Client: The target is benzoyl-CoA oxygenase component A from Pseudomonadota.

Target sequence: MCDLKVGDKVQVIGPFGASFLMPNHPRSHIVMICTGTGSAPMRAMTEWRRRLRASGKFESGKLMLFFGARTQSELPYFGPLQSLPKDFIDINFAFSRTPGSPKRYVQDVMRERAADLAPLLQDPNAYFYVCGLKAMEEGVVMALHDVARNAGLNWEAIGQALKREGRLHLETY

Starting binder: DSRYEVYGVEEYEFDGERRFAFLLIIEHEVEVTAGIVMVERSALRDEVTLVVETDREGRNRFRVDMRLDRRGELEVDVRRV

The two are predicted to dock like this:
């Protein structure tokens, strides 16, 4: 952990052997889950992955984003996100207040992607980052539980491993 | 000497507070160390210091000093310690 002065507030995302760093190894999987302006650190993570690939040091690994908002018009960076190559980042939007459509939250979309998420729960190179509202965090954790259970995995063991190995990071309020 | 880059500084709202988020990349010799830094704007009334260690053996430590300039924009300075 980095040393901080009394009264100073600094928070860091990206553990990969240093106190504030993303995984630096070429095979990491990164799952980003956010709502609203909680997308800001996710943009930084995405840029680092882009640079890692451009440097020729990246080998394999998923980059997944689950991004929730009330409507499409309220998403920061929606246009730029849509222009990113689909083989670079797997973006999954969830809109809770689109007129004429059912409410959808990130946890609902995560359950729809269970087949892709279940292997990552057991993968020691897979990292989950959650940024946004506390209520979203609860739904996200429940969705991961459901994914694990439906795949025949022991959630208690998975959850403990995620915490112990620093593979689940929560920045919620 | 180390080189560093601060990329994508974005000010955003989190729990009613303003924060900055950015990508910090530090190059020292042949090693590259990178991470996402988040810092509350209110804490930057004074200089905020973060110490970053590499995960290998802890031999390289970098001091990251953060403050606001006269225009209210984030300034970041990195040096090895």
């Amino acid at each position: 952990m980095c040393d901080l002065k009394v009264g100073d507030k600094v928070q860091v995302i990206g553990p990969f052997g240093a106190s504030f760093l993303m995984p630096n190894h070429p095979r990491s999987h990164i799952v980003m889950i956010c709502t609203g302006t909680g997308s800001a650190p996710m943009r930084a993570m995405t840029e680092w992955r882009r640079r890692l690939r451009a440097s020729g040091k990246f080998e394999s690994g998923k980059l997944m984003l689950f991004f929730g908002a009330r409507t499409q018009s309220e998403l920061p960076y929606f246009g730029p996100l849509q222009s990113l190559p689909k083989d670079f980042i797997d973006i999954n939007f969830a809109f809770s207040r689109t007129p004429g459509s059912p409410k959808r939250y990130v946890q609902d979309v995560m359950r729809e992607r269970a087949a892709d998420l279940a292997p990552l729960l057991q993968d020691p190179n897979a990292y989950f980052y959650v940024c946004g509202l506390k209520a979203m965090e609860e739904g996200v954790v429940m969705a991961l539980h459901d994914v694990a259970r439906n795949a025949g995995l022991n959630w208690e063991a998975i959850g403990q491993a995620l915490k112990r190995e620093g593979r689940l990071h929560l920045e919620t309020y | 000497d180390s080189r560093y880059e601060v990329y994508g500084v974005e000010e955003y709202e989190f729990d009613g507070e303003r924060r900055f988020a950015f990508l910090l990349i530090i190059e020292h010799e042949v090693e590259v160390t990178a991470g996402i830094v988040m810092v509350e704007r209110s804490a930057l009334r004074d200089e905020v210091t973060l110490v970053v260690e590499t995960d290998r053996e802890g031999r390289n430590r970098f001091r990251v000093d953060m403050r606001l300039d006269r225009r209210g924009e984030l300034e970041v300075d990195v040096r090895r310690v």

Consultant: All structures and outcomes here are computed predictions rather than laboratory measurements.

Client: What do the binder mutations D15E, A43L and E53N do in the first trial?

Consultant: They are predicted to weaken binding. Binder D15 originally rests against target Y173, while A43 grazes target K9 and E53 has no stable partner. The variant cannot be placed reliably, so its new contacts are unknown.

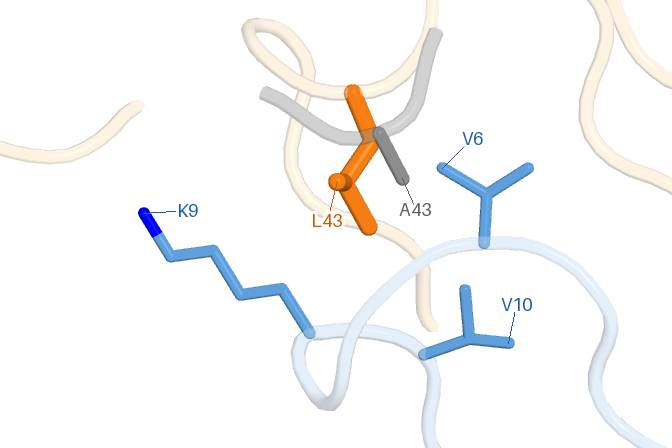
A43L with target V6, K9 and V10, showing the old side chain in gray, the new in orange and the target in blue. Throughout, dashed lines are the polar contacts of just the one model drawn; some don't hold up in repeat predictions, and the text doesn't count them.

Client: What about D15L, F22Y and A34L?

Consultant: The predicted effect is negative. Binder A34 shares a backbone hydrogen bond with target M22 and sits against target W48. Leucine might crowd this spot, though the variant's placement is uncertain.

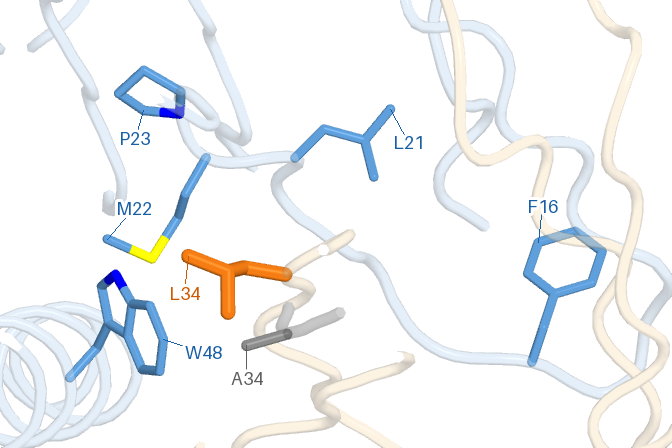
A34L with target L21, M22 and W48.

Client: And Y12R, E13K and E40N?

Consultant: These are expected to hurt. They remove the ring lying against target T37 and A40 and the charge paired with target K9. Either loss could matter, but no dependable complex emerges.

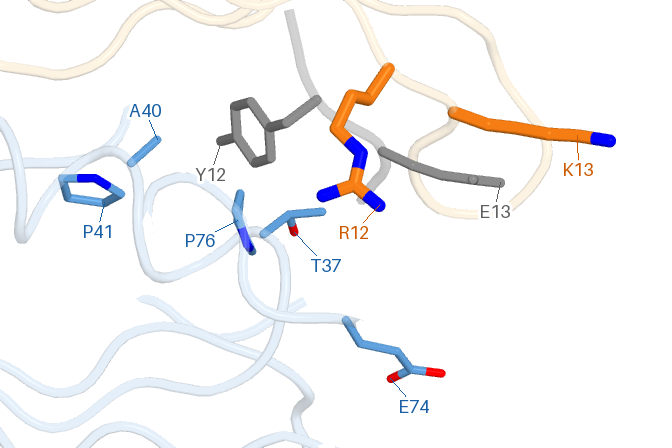
Y12R and E13K with target T37, A40 and P41.

Client: How do L23E, T33V and G35F fare?

Consultant: Binding is predicted to weaken, with no clear docking position. Binder T33 and G35 originally only brush the target, whereas L23 leans on target W48. Putting a charge against that ring may be costly.

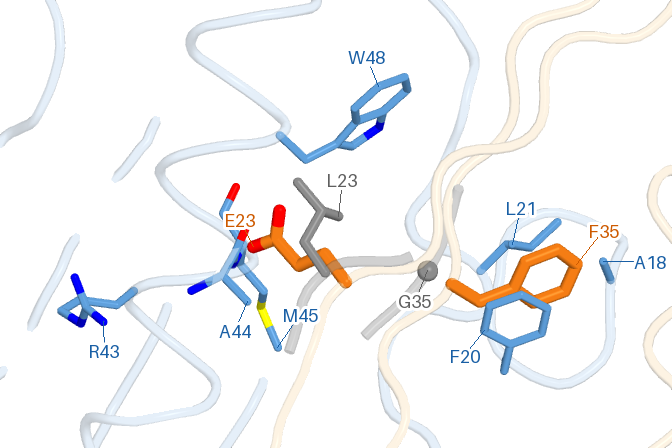
G35F and L23E overlaid on the parent pose, with target F20, L21 and W48.

Client: What happens with A34I, M38H and D55Q?

Consultant: Their predicted effect is negative. Binder M38, on strand 4, nestles against target Q11, I13, P41 and E171. Histidine is stiffer and more polar and may fit less well, although its contacts are unresolved.

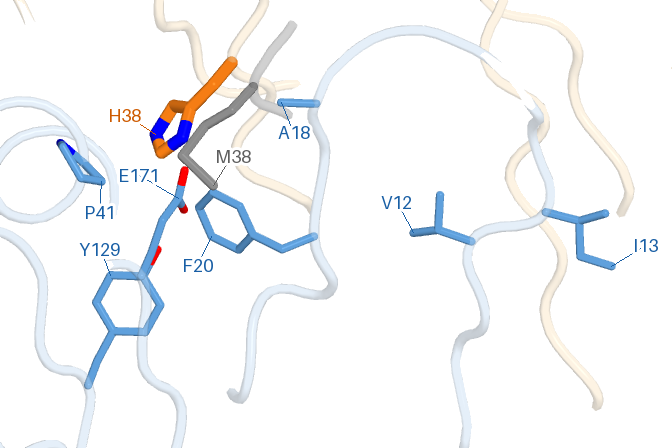
M38H with target I13, P41 and E171.

Client: And L23E, A34S and E53S?

Consultant: This combination is expected to hurt. Binder L23 and A34 both touch target W48, so making them polar plausibly undermines a hydrophobic patch. There is no reliable placement to confirm it.

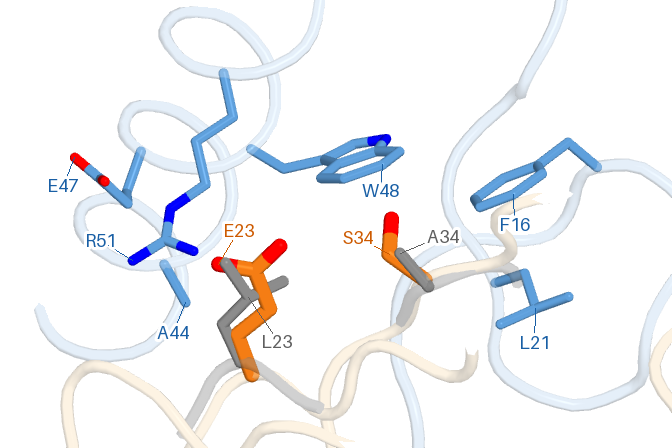
A34S and L23E overlaid on the parent pose, with target L21, E47 and W48.

Client: What of E10W, I36F and V51W?

Consultant: They are predicted to weaken binding, and the docking becomes uncertain. Tryptophan cannot reproduce binder E10's salt bridge to target R43. Phenylalanine may also be too bulky where binder I36 fits against target P41, A44 and M45.

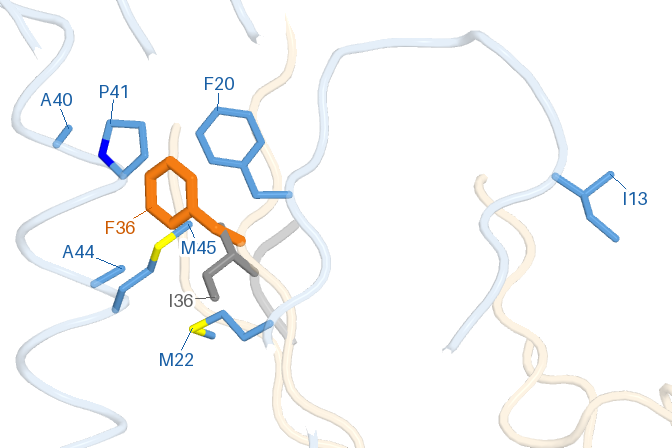
I36F with target F20, P41, A44 and M45.

Client: How about E5I, E13Y and I36E?

Consultant: The predicted effect is strongly negative. E5I removes the charge paired with target R51, and I36E introduces one at a hydrophobic site. Burying that charge is probably costly, but no trustworthy pose shows it. The parent sequence is still the starting binder.

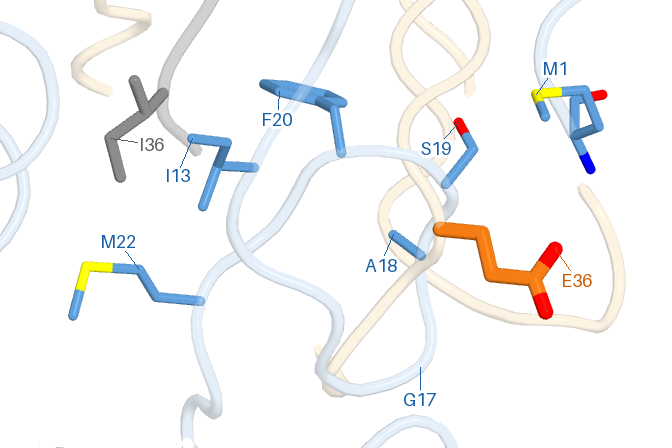
I36E overlaid on the parent pose, with target I13, F20 and M22.

Client: What do E13N, L24M and I25E do?

Consultant: They are predicted to strengthen binding greatly, and this variant becomes the parent sequence. On binder strand 3, I25 lies against target W48 and R51; E25 keeps the R51 contact and adds a salt bridge to it. The binder shifts, its E5 giving up a salt bridge to R51 and its Y7 gaining a hydrogen bond there.

Binder N13 preserves the backbone hydrogen bond to target T37, and position 24 has no stable contact either way. The rearrangement around R51 is therefore the likeliest explanation, though no mutation is tested alone.

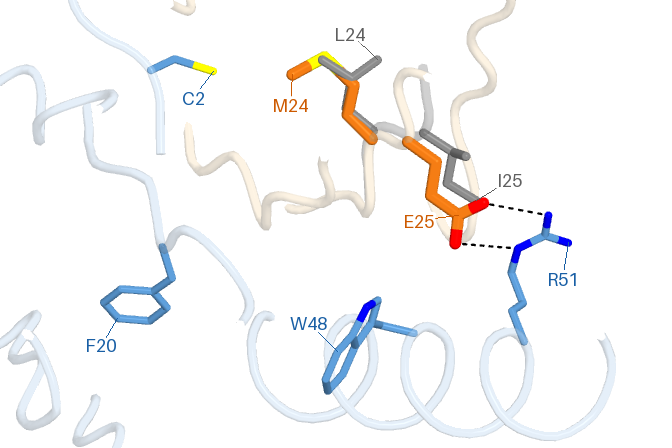
I25E and L24M with target F20, W48 and R51.

Client: What about F14D, D15F and A34M?

Consultant: These are expected to hurt badly. Binder F14 covers target E171, T172 and Y173. Aspartate removes that aromatic surface and may repel E171, although the variant has no reliable placement.

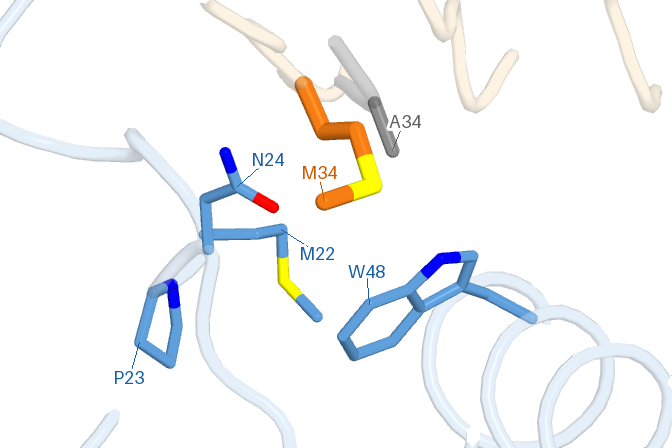
A34M with target M22, N24 and W48.

Client: And Y7D, N13T and A21M?

Consultant: Predicted binding weakens sharply, leaving the new contacts unclear. Binder Y7 loses the ring and hydroxyl that suit target R51, while methionine may overfill the space where binder A21 meets target A40 and P41.

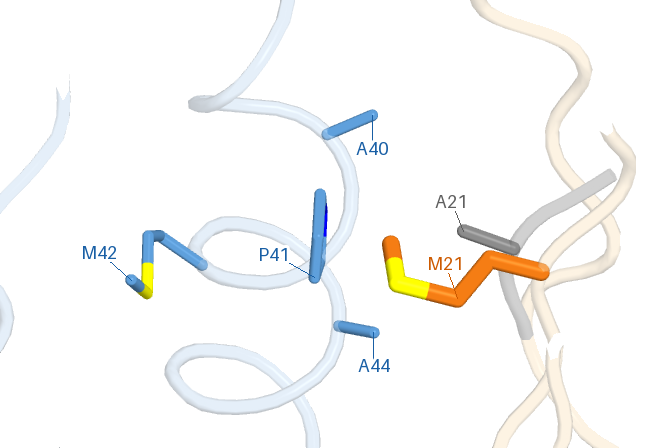
A21M overlaid on the parent pose, with target A40, P41 and A44.

Client: How do A34Y, T49V and V51H fare?

Consultant: The predicted effect is strongly negative. Binder Y34 keeps the backbone bond to target M22 and reaches W48 and L52. However, the binder shifts, its position 51 loses a backbone bond to target D3, and its E25 no longer packs against target R51. Those losses may outweigh the added surface.

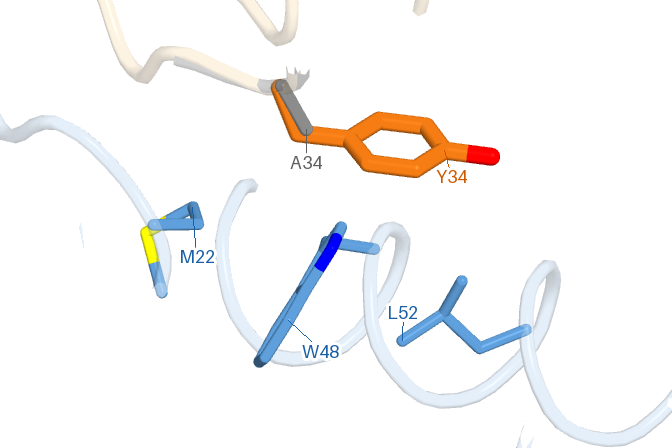
A34Y with target M22, W48 and L52.

Client: What happens with M24L, V30G and G35F?

Consultant: They are expected to help, and all are carried into the parent sequence. Binder G35 only skims target F20, L21 and M22, whereas F35 lays its ring against L21. The restored binder L24 has no stable contact, and G30 just grazes target K57.

The new hydrophobic contact is a plausible cause. G35F also appears in the unfavorable trial with L23E and T33V, so any benefit seems to depend on the surrounding sequence.

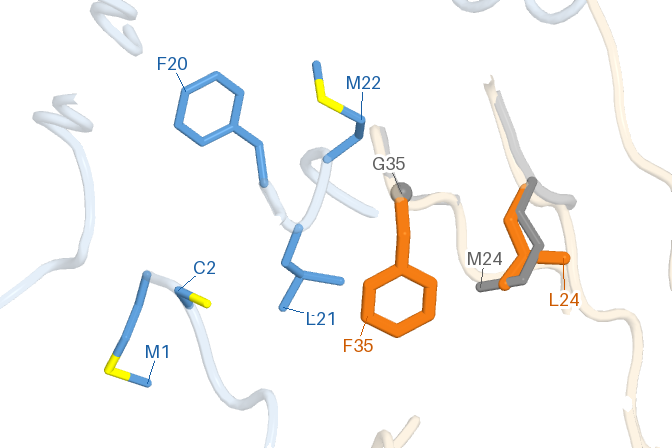
G35F and M24L with target F20, L21 and M22.

Client: What of T49S, V51I and V52I?

Consultant: They are predicted to weaken binding substantially. On binder strand 5, position 51 loses its contact with target K5 and position 49 its light touch on target V6 and G7. The binder docks differently, and the contacts do not explain why such conservative mutations cost so much.

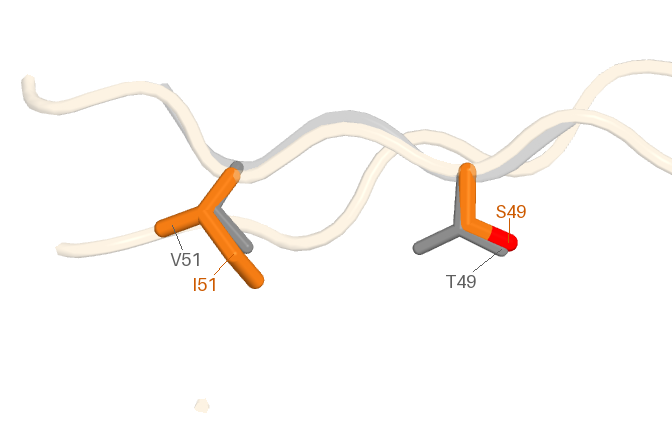
T49S and V51I, with the parent binder overlaid on the new pose.

Client: And Y12A, A21Y and V39M?

Consultant: This set is expected to hurt considerably. Binder Y12 spans target T37, A40 and P41, but alanine scarcely reaches A40. Although binder Y21 contacts A40 and P41, the pose shifts and other packing against target E171, F20 and L4 is lost. A ring at 21 apparently does not replace one at 12.

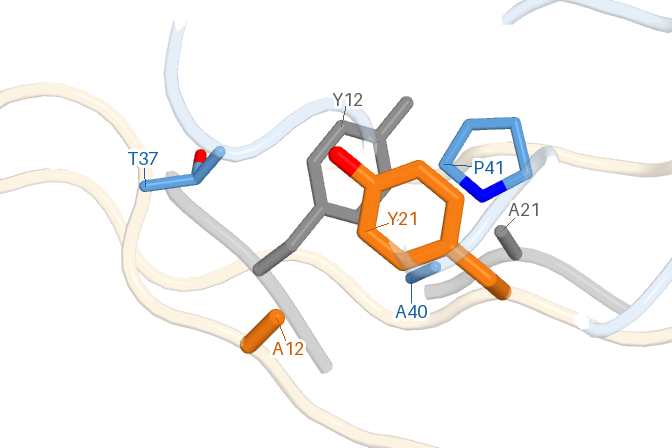
Y12A and A21Y with target T37, A40 and P41.

Client: How about A34S, M38F and E53S?

Consultant: The predicted effect is strongly negative. Binder strand 4 changes backbone partners: position 34 moves from target M22 to F16, and position 38 from target A18 to Q11. In this different pose, S34 loses target W48, and F38 loses target F20, P41 and E171. The original side chains may help keep the strands aligned.

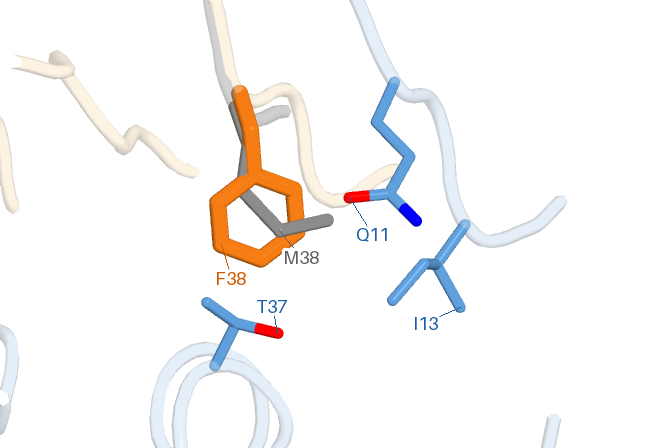
M38F with target Q11, I13 and T37, the parent binder overlaid on the new pose.

Client: Which design ranks best overall?

Consultant: The one carrying E13N, I25E, V30G and G35F, which is predicted to bind far better than the start: DSRYEVYGVEEYNFDGERRFAFLLEIEHEGEVTAFIVMVERSALRDEVTLVVETDREGRNRFRVDMRLDRRGELEVDVRRV

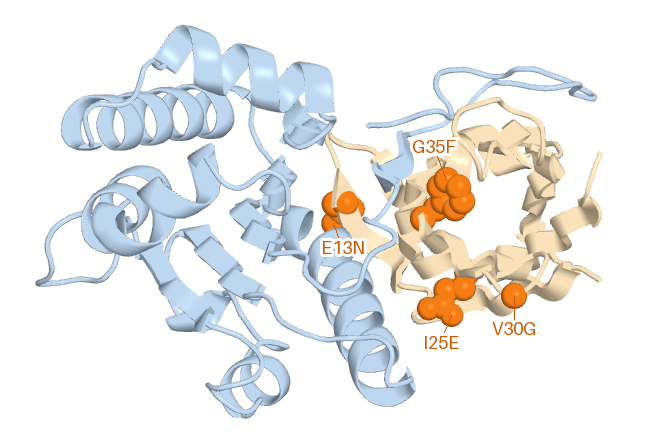
The final complex, with the target pale blue, the binder pale orange and side chains differing from the start as orange spheres.

Client: What does this target want from a binder?

Consultant: The predictions favor a strand whose positions 34, 36 and 38 pair with the backbone of target M22, F20 and A18. Its preferred side chains are hydrophobic: small alanine at 34, phenylalanine at 35 against target L21, isoleucine at 36 and flexible methionine at 38.

Nearby, they favor binder aromatics at 12 and 14, covering target T37, A40 and P41 and target E171 to Y173 respectively, with a small residue at 21 and leucine at 23 against target W48. Complementary polar groups complete the interface: binder E25 and Y7 with target R51, binder E10 with target R43, and binder R19 with target E171.

They disfavor acidic residues at binder positions 14, 23 and 36, extra bulk at 21 and 34, and mutations that realign the paired strand. Because every trial combines mutations, each single-position preference remains an inference.